Target, a MoaD/ThiS family protein from Xylanibacillus composti: MKVMFSANGKLREALKGDVELYIEASSCSLHDAIRLVGEQLQPGQRDLLLDEDQHTVHQHILLAVNDEMVTEDEWLRDGDRISVLMPMAGG

Starting nanobody (VHH), numbered sequentially along the chain, as is the target: QVQLVEYGGGSVQAGGYLRLSCVASGSTSGIDIMGWYRQAPGKERELVASILNGIIASYADSVKGRFTISRDNAKNTVYLQMNSLKPEDTAVYYCAAKERGARYRNYWGQGTQVTVSS

Predicted structure:
């Protein structure tokens, strides 16, 4: 299956655009997919997305799949569009 | 505690193919992400491909559709199939592995040279 990641703000700049993932299964967890996307970030920028001490997505990050808000435990399917939204500066 | 050894590098003409392998040994049970990086002369090391749990792969835009990463968990081996090679793919290719919960890559191989001549 294939899925697409989009982000906003500083995280979009750090990822340099959208990220595609190829998955050799019919589904996978959103958390695992986000961990792999984090490998495209510079070491100093991974903290925008992941709390690596807790092995979780940072709690201030909002996640959506196909425009519906979800948690990192959500399961992905072929063609899903993932939005990773960080609060805008100041808010 | 983990050692990574790359195999399969060499010289090939443009349009050719190579398959790299990276064997992990030692205390490998905590490793969930493995990947390939490359560094060409005068350039920074860049991610080529990575794979989580042997099933979730991501690729650099420059290699999409030409390279395929895979992992055999039973053998603790990650592979990079490189097709339609271009002179721009010339670099030292490094295997890397990350333990669950680590903030950065924990382990690196020594690298293997890939040379693509026109």

The site combined a target strand around Tyr22 with a helix bearing Arg35, Leu36 and Glu39. The binder's CDR2 paired with the strand through backbone hydrogen bonds and leaned on the helix, while CDR1 and CDR3 met mostly charged residues. All structures here, and every gain, loss or tie, were computed rather than measured. Each mutant was built on and compared with the best design so far, called the reference.

## Ile33Asn

The first mutant carried Ile33Asn in CDR1, where the isoleucine had rested against target Glu39. Predicted affinity was far lower, and no reliable binding pose emerged. Asparagine is shorter and polar, so it probably could not cover the nonpolar stretch of the glutamate side chain as isoleucine had.

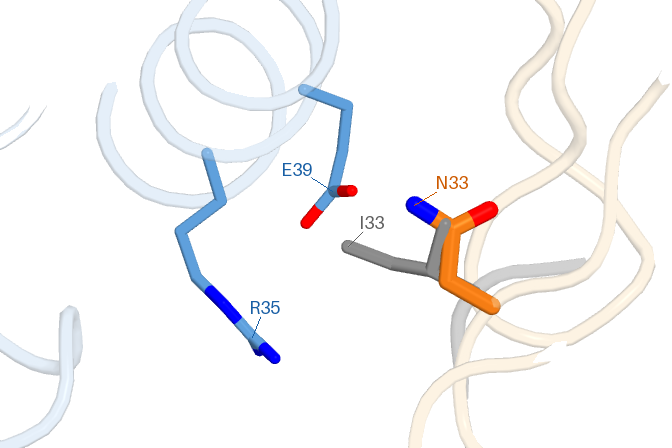
Ile33Asn beside target Arg35 and Glu39, with the old side chain gray, the new one orange and target residues blue. These views use one predicted model apiece and draw its polar contacts as dashes; the text counts only contacts that most of the models share.

## Ile33Leu, Ser50Phe, Ile51Met, Arg100Met

This mutant combined Ile33Leu, Ser50Phe, Ile51Met and Arg100Met. Ile33 had contacted target Glu39, Ser50 and Ile51 had grazed the helix, and Arg100 had lain against target His55, near the like-charged Arg35. The modelled interaction got weaker. The binder's placement became uncertain, and the loss could not be assigned to any one edit.

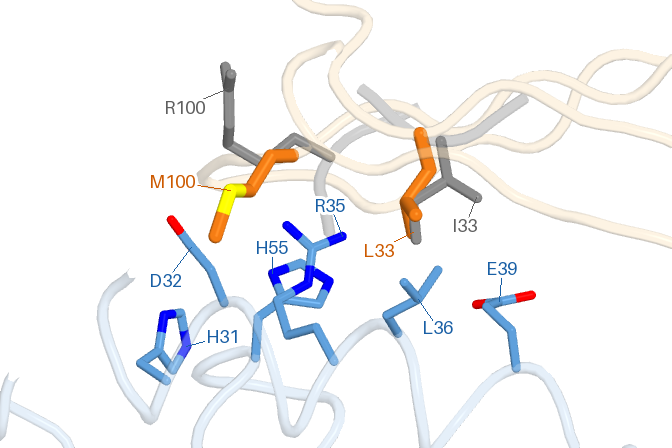
Ile33Leu and Arg100Met with target Arg35, Leu36, Glu39 and His55.

## Asp32Tyr

Asp32Tyr replaced the CDR1 aspartate that formed a salt bridge with target Arg35. The edit was predicted to destabilize the complex severely. No dependable pose remained, but the likely cause was the loss of the charge pair, which a neutral ring cannot supply.

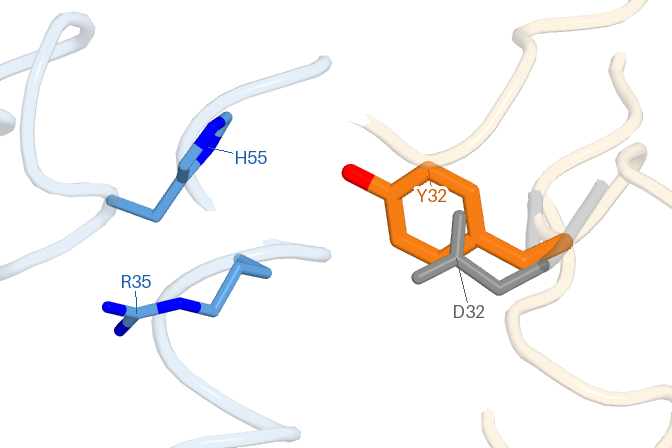
Asp32Tyr with target Arg35 and His55.

## Ile33Asp, Leu52Phe, Tyr59Glu, Gly101His

Ile33Asp and Leu52Phe altered contacts with the target helix, the former at Glu39 and the latter at Asp32 and Leu36. Tyr59Glu and Gly101His changed residues that only brushed the target. Predicted affinity fell sharply, leaving no trustworthy pose. An aspartate beside target Glu39 may have been repelled, though that edit was not tested alone.

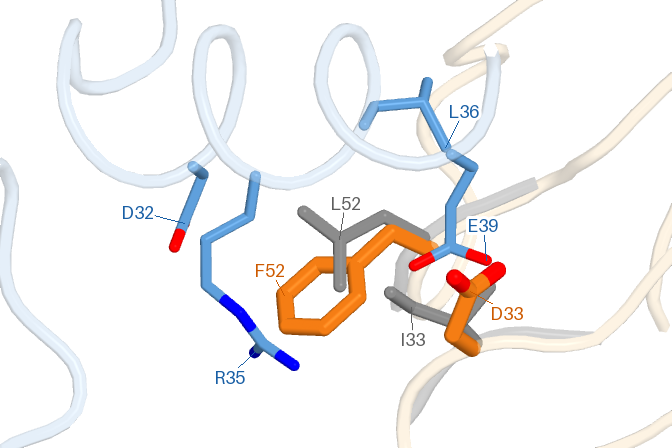
Leu52Phe and Ile33Asp, overlaid on the reference pose, with target Asp32, Arg35, Leu36 and Glu39.

## Ser58Arg

In CDR2, Ser58Arg replaced a serine that was hydrogen-bonded to target Gln40. The modelled interaction weakened, and the new contacts could not be established. A long, charged side chain may have been a poor match for the nearby target Leu21 and Leu36.

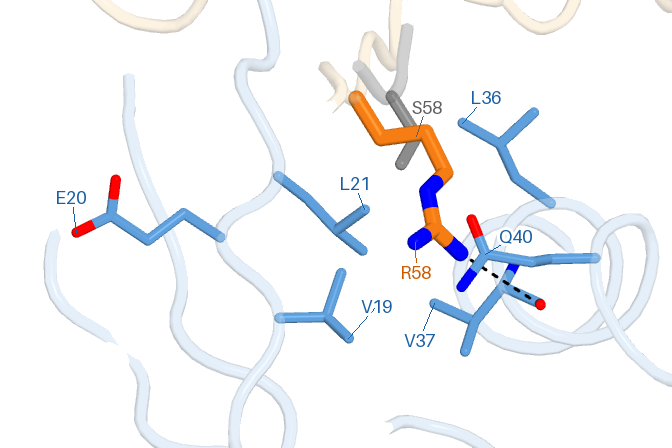
Ser58Arg with target Val19, Leu21, Leu36 and Gln40.

## Ile56Phe

Ile56Phe enlarged a CDR2 side chain nestled among target Ile23, Cys28, Asp32, Ala33 and Leu36. Predicted affinity was lower, with no well-defined pose. Both residues are hydrophobic, which suggested that the ring's size or shape was the problem.

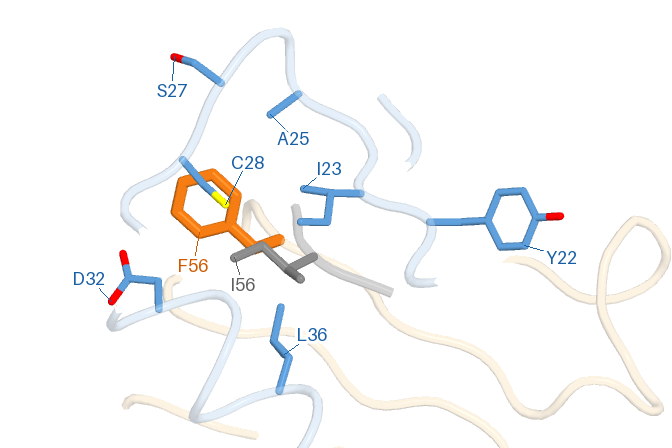
Ile56Phe with target Ile23, Cys28, Asp32 and Leu36.

## Asp32Gly, Leu52Gly, Gly54Leu, Ser58Asn

Asp32Gly and Leu52Gly removed the side chains that met target Arg35 and target Asp32 and Leu36, respectively. Gly54Leu added one at the fringe near target Glu24, and Ser58Asn changed the partner of target Gln40. The modelled interaction became much weaker, and the binder could not be placed reliably. Giving up a salt bridge and hydrophobic packing together was a plausible cause.

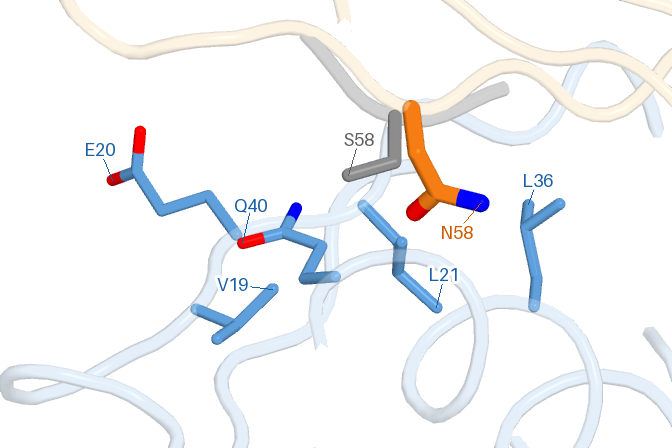
Ser58Asn, overlaid on the reference pose, with target Leu21, Leu36 and Gln40.

## Gly101Leu

Gly101Leu added a side chain in CDR3, where glycine had skimmed target Arg35, Glu52 and His55. Predicted affinity was essentially unchanged. The leucine settled against His55, apparently with little net benefit, and the starting design remained the reference.

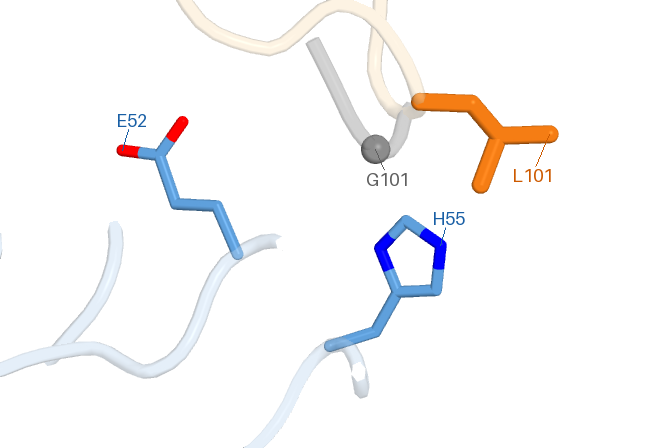
Gly101Leu with target Glu52 and His55.

## Ile55Val, Ala57Phe, Ser58Leu, Gly101Arg

Ile55Val and Ala57Phe changed CDR2 residues whose backbones paired with target Glu24 and Tyr22. Ser58Leu replaced the hydrogen-bond partner of target Gln40, and Gly101Arg the lightly engaged CDR3 glycine. The modelled interaction got stronger, and this mutant became the reference.

Both backbone bonds survived. Phe57 also lay against target Tyr22 and Glu24, Leu58 against Leu21 and Leu36, and Arg101 against His55. Broader nonpolar contact along the paired strand probably helped, although no edit was isolated.

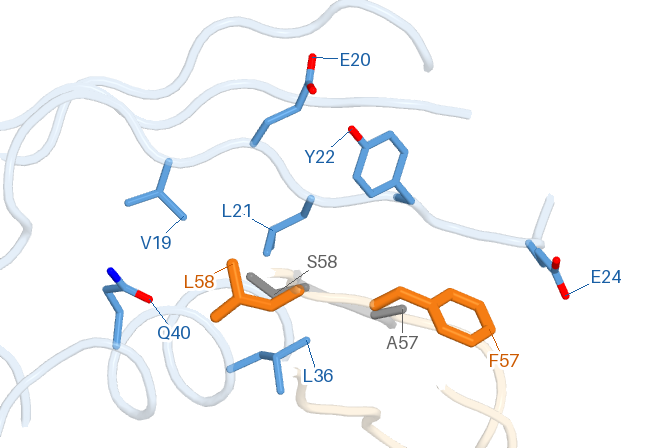
Ser58Leu and Ala57Phe with target Leu21, Tyr22, Glu24, Leu36 and Gln40.

## Asn106Phe

Asn106Phe changed a CDR3 residue that had no lasting contact with the target. It was predicted neither to stabilize nor to destabilize the complex appreciably, and was not kept. The ring reached target Arg46, but perhaps too peripherally to matter.

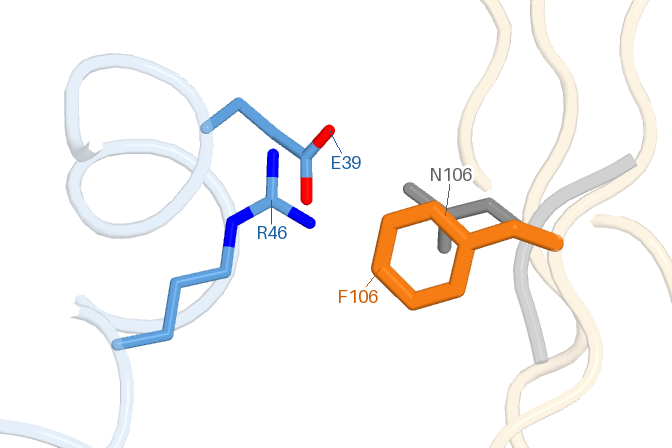
Asn106Phe with target Glu39 and Arg46.

## Arg101Ser

Arg101Ser shortened the CDR3 side chain resting on target His55. Predicted affinity was higher, and the edit was carried forward. A hydrogen bond from the binder's backbone to His55 replaced the packing. Serine may have let the loop settle better, or removed an unhelpful positive charge near target Arg35.

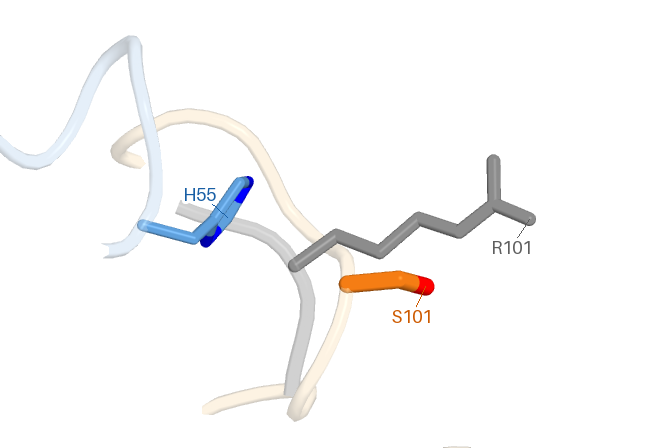
Arg101Ser with target His55.

## Lys98Arg

Lys98Arg kept the charge of a CDR3 residue that formed salt bridges with target Glu39 and Glu52, close to the positive Arg46. The edit was predicted to stabilize the complex and joined the reference. Arg98 retained only the Glu39 bridge but now packed against Glu39 and Arg46. Its broad, flat guanidinium group may have added enough contact to outweigh the lost bridge, despite the neighbouring like charge.

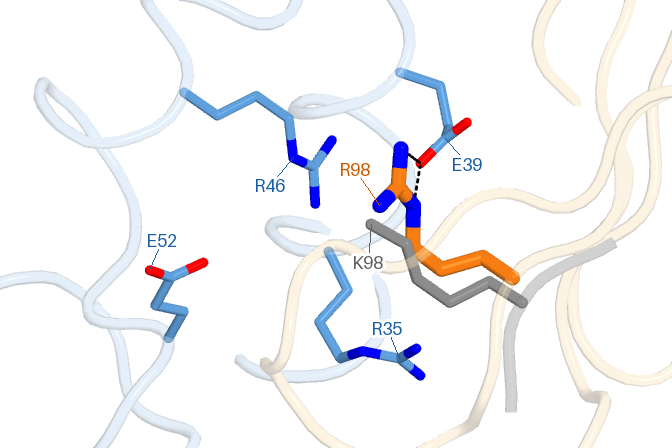
Lys98Arg with target Arg35, Glu39, Arg46 and Glu52.

## Ile33Leu

Ile33Leu was now made alone, in a reference whose Ile33 touched target Arg35 and Glu39. The modelled interaction was far weaker. Leucine kept Glu39 but traded Arg35 for Leu36, and binder Tyr59 lost its contact with target Tyr22. Hydrophobicity alone seemed insufficient here: isoleucine's branch next to the backbone probably set the fit against the helix.

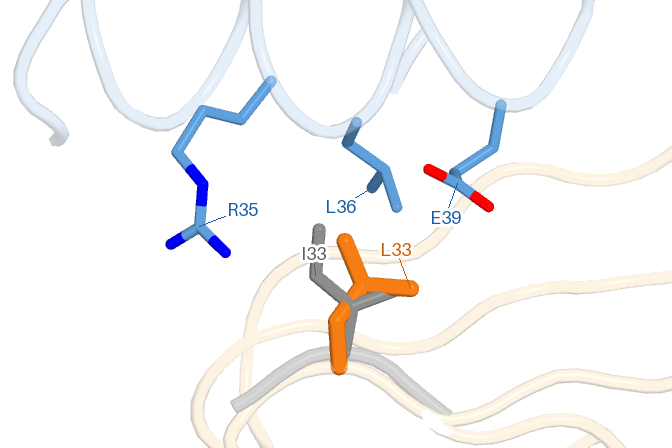
Ile33Leu with target Arg35, Leu36 and Glu39.

## Ser50Asn, Gly54Glu, Ser101Phe, Ala102Arg

This mutant joined Ser50Asn and Gly54Glu in CDR2 with Ser101Phe and Ala102Arg in CDR3. In the reference, Ser50 sat against target Glu39 and Gly54 grazed Glu24. The backbone bond to target His55 now came from Ala102, with Ser101 scarcely in contact. Predicted affinity dropped steeply.

Asn50 shifted to target Leu36, Glu54 found no steady partner, and the His55 bond passed to Phe101. Binder Arg45 lost its backbone bond to target Gln42, while Ile33, Leu47 and Leu58 gained packing. These mixed changes did not explain so large a loss.

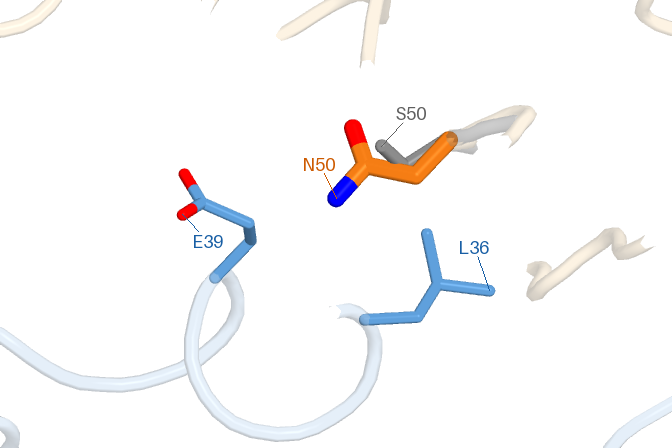
Ser50Asn with target Leu36 and Glu39.

## Arg98Met

Arg98Met put a neutral chain in place of the arginine that bridged to target Glu39 and lay against Arg46. The complex was predicted to be strongly destabilized. Methionine still touched Glu39, and binder Ile33 gained contact with target Leu36, but the salt bridge and Arg46 packing were gone. Together with Lys98Arg, this suggested that both charge and shape counted here.

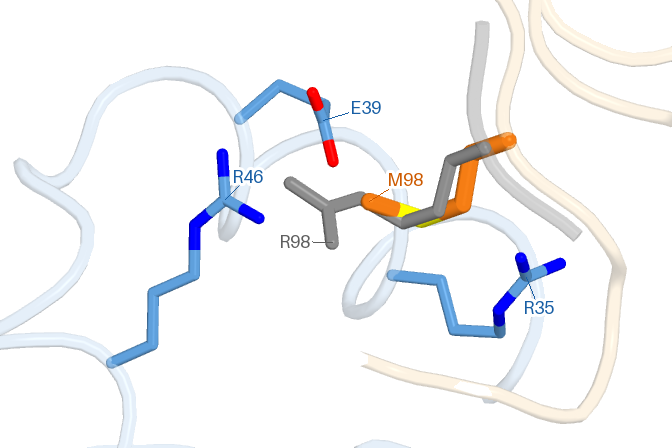
Arg98Met with target Arg35, Glu39 and Arg46.

## Tyr104Arg

Tyr104Arg replaced a CDR3 ring that contacted target Arg46 and Glu52. The modelled interaction stayed about as strong, and the reference was retained. Arginine touched Glu52 without forming a salt bridge and no longer met Arg46, so the ring appeared dispensable.

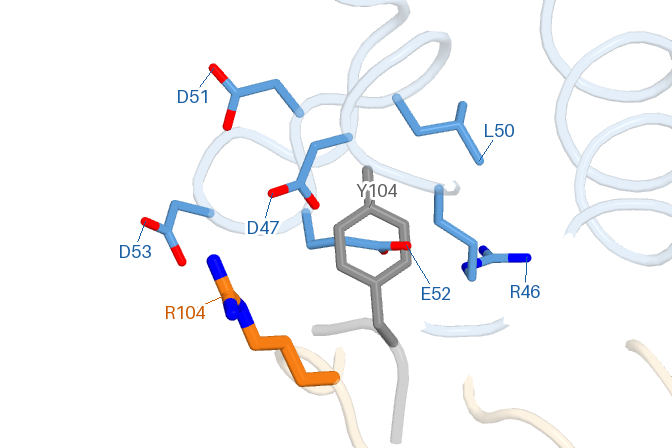
Tyr104Arg with target Arg46, Asp47 and Glu52.

## What the predictions favored

The best design carried Ile55Val, Ala57Phe, Ser58Leu, Lys98Arg and Gly101Ser, and its predicted affinity was far higher than that of the starting nanobody.

Final sequence: QVQLVEYGGGSVQAGGYLRLSCVASGSTSGIDIMGWYRQAPGKERELVASILNGVIFLYADSVKGRFTISRDNAKNTVYLQMNSLKPEDTAVYYCAARERSARYRNYWGQGTQVTVSS

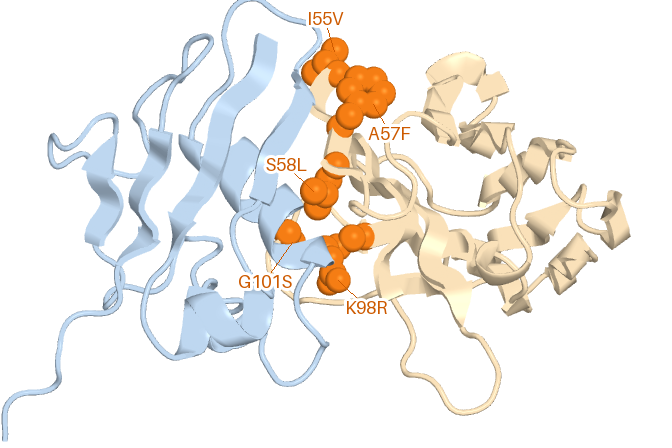
The final complex, with the target pale blue, the binder pale orange and side chains that differ from the start as orange spheres.

The predictions favored a CDR2 that paired its backbone with target Tyr22 and Glu24 and laid hydrophobic side chains across the strand and helix. Binder Leu52, Ile56, Phe57 and Leu58 supplied these, though the last two were introduced only as part of a group. Along the helix, the preferred binder residues were an acidic Asp32 facing target Arg35, a beta-branched Ile33, and a positive residue at 98, best as arginine, facing target Glu39. Serine was preferred to arginine at 101.

The changes to avoid were removing the charge at binder position 32 or 98, replacing Ile33 even with leucine, and placing phenylalanine at 56 or arginine at 58. The single edits Gly101Leu, Tyr104Arg and Asn106Phe altered contacts but brought no predicted gain.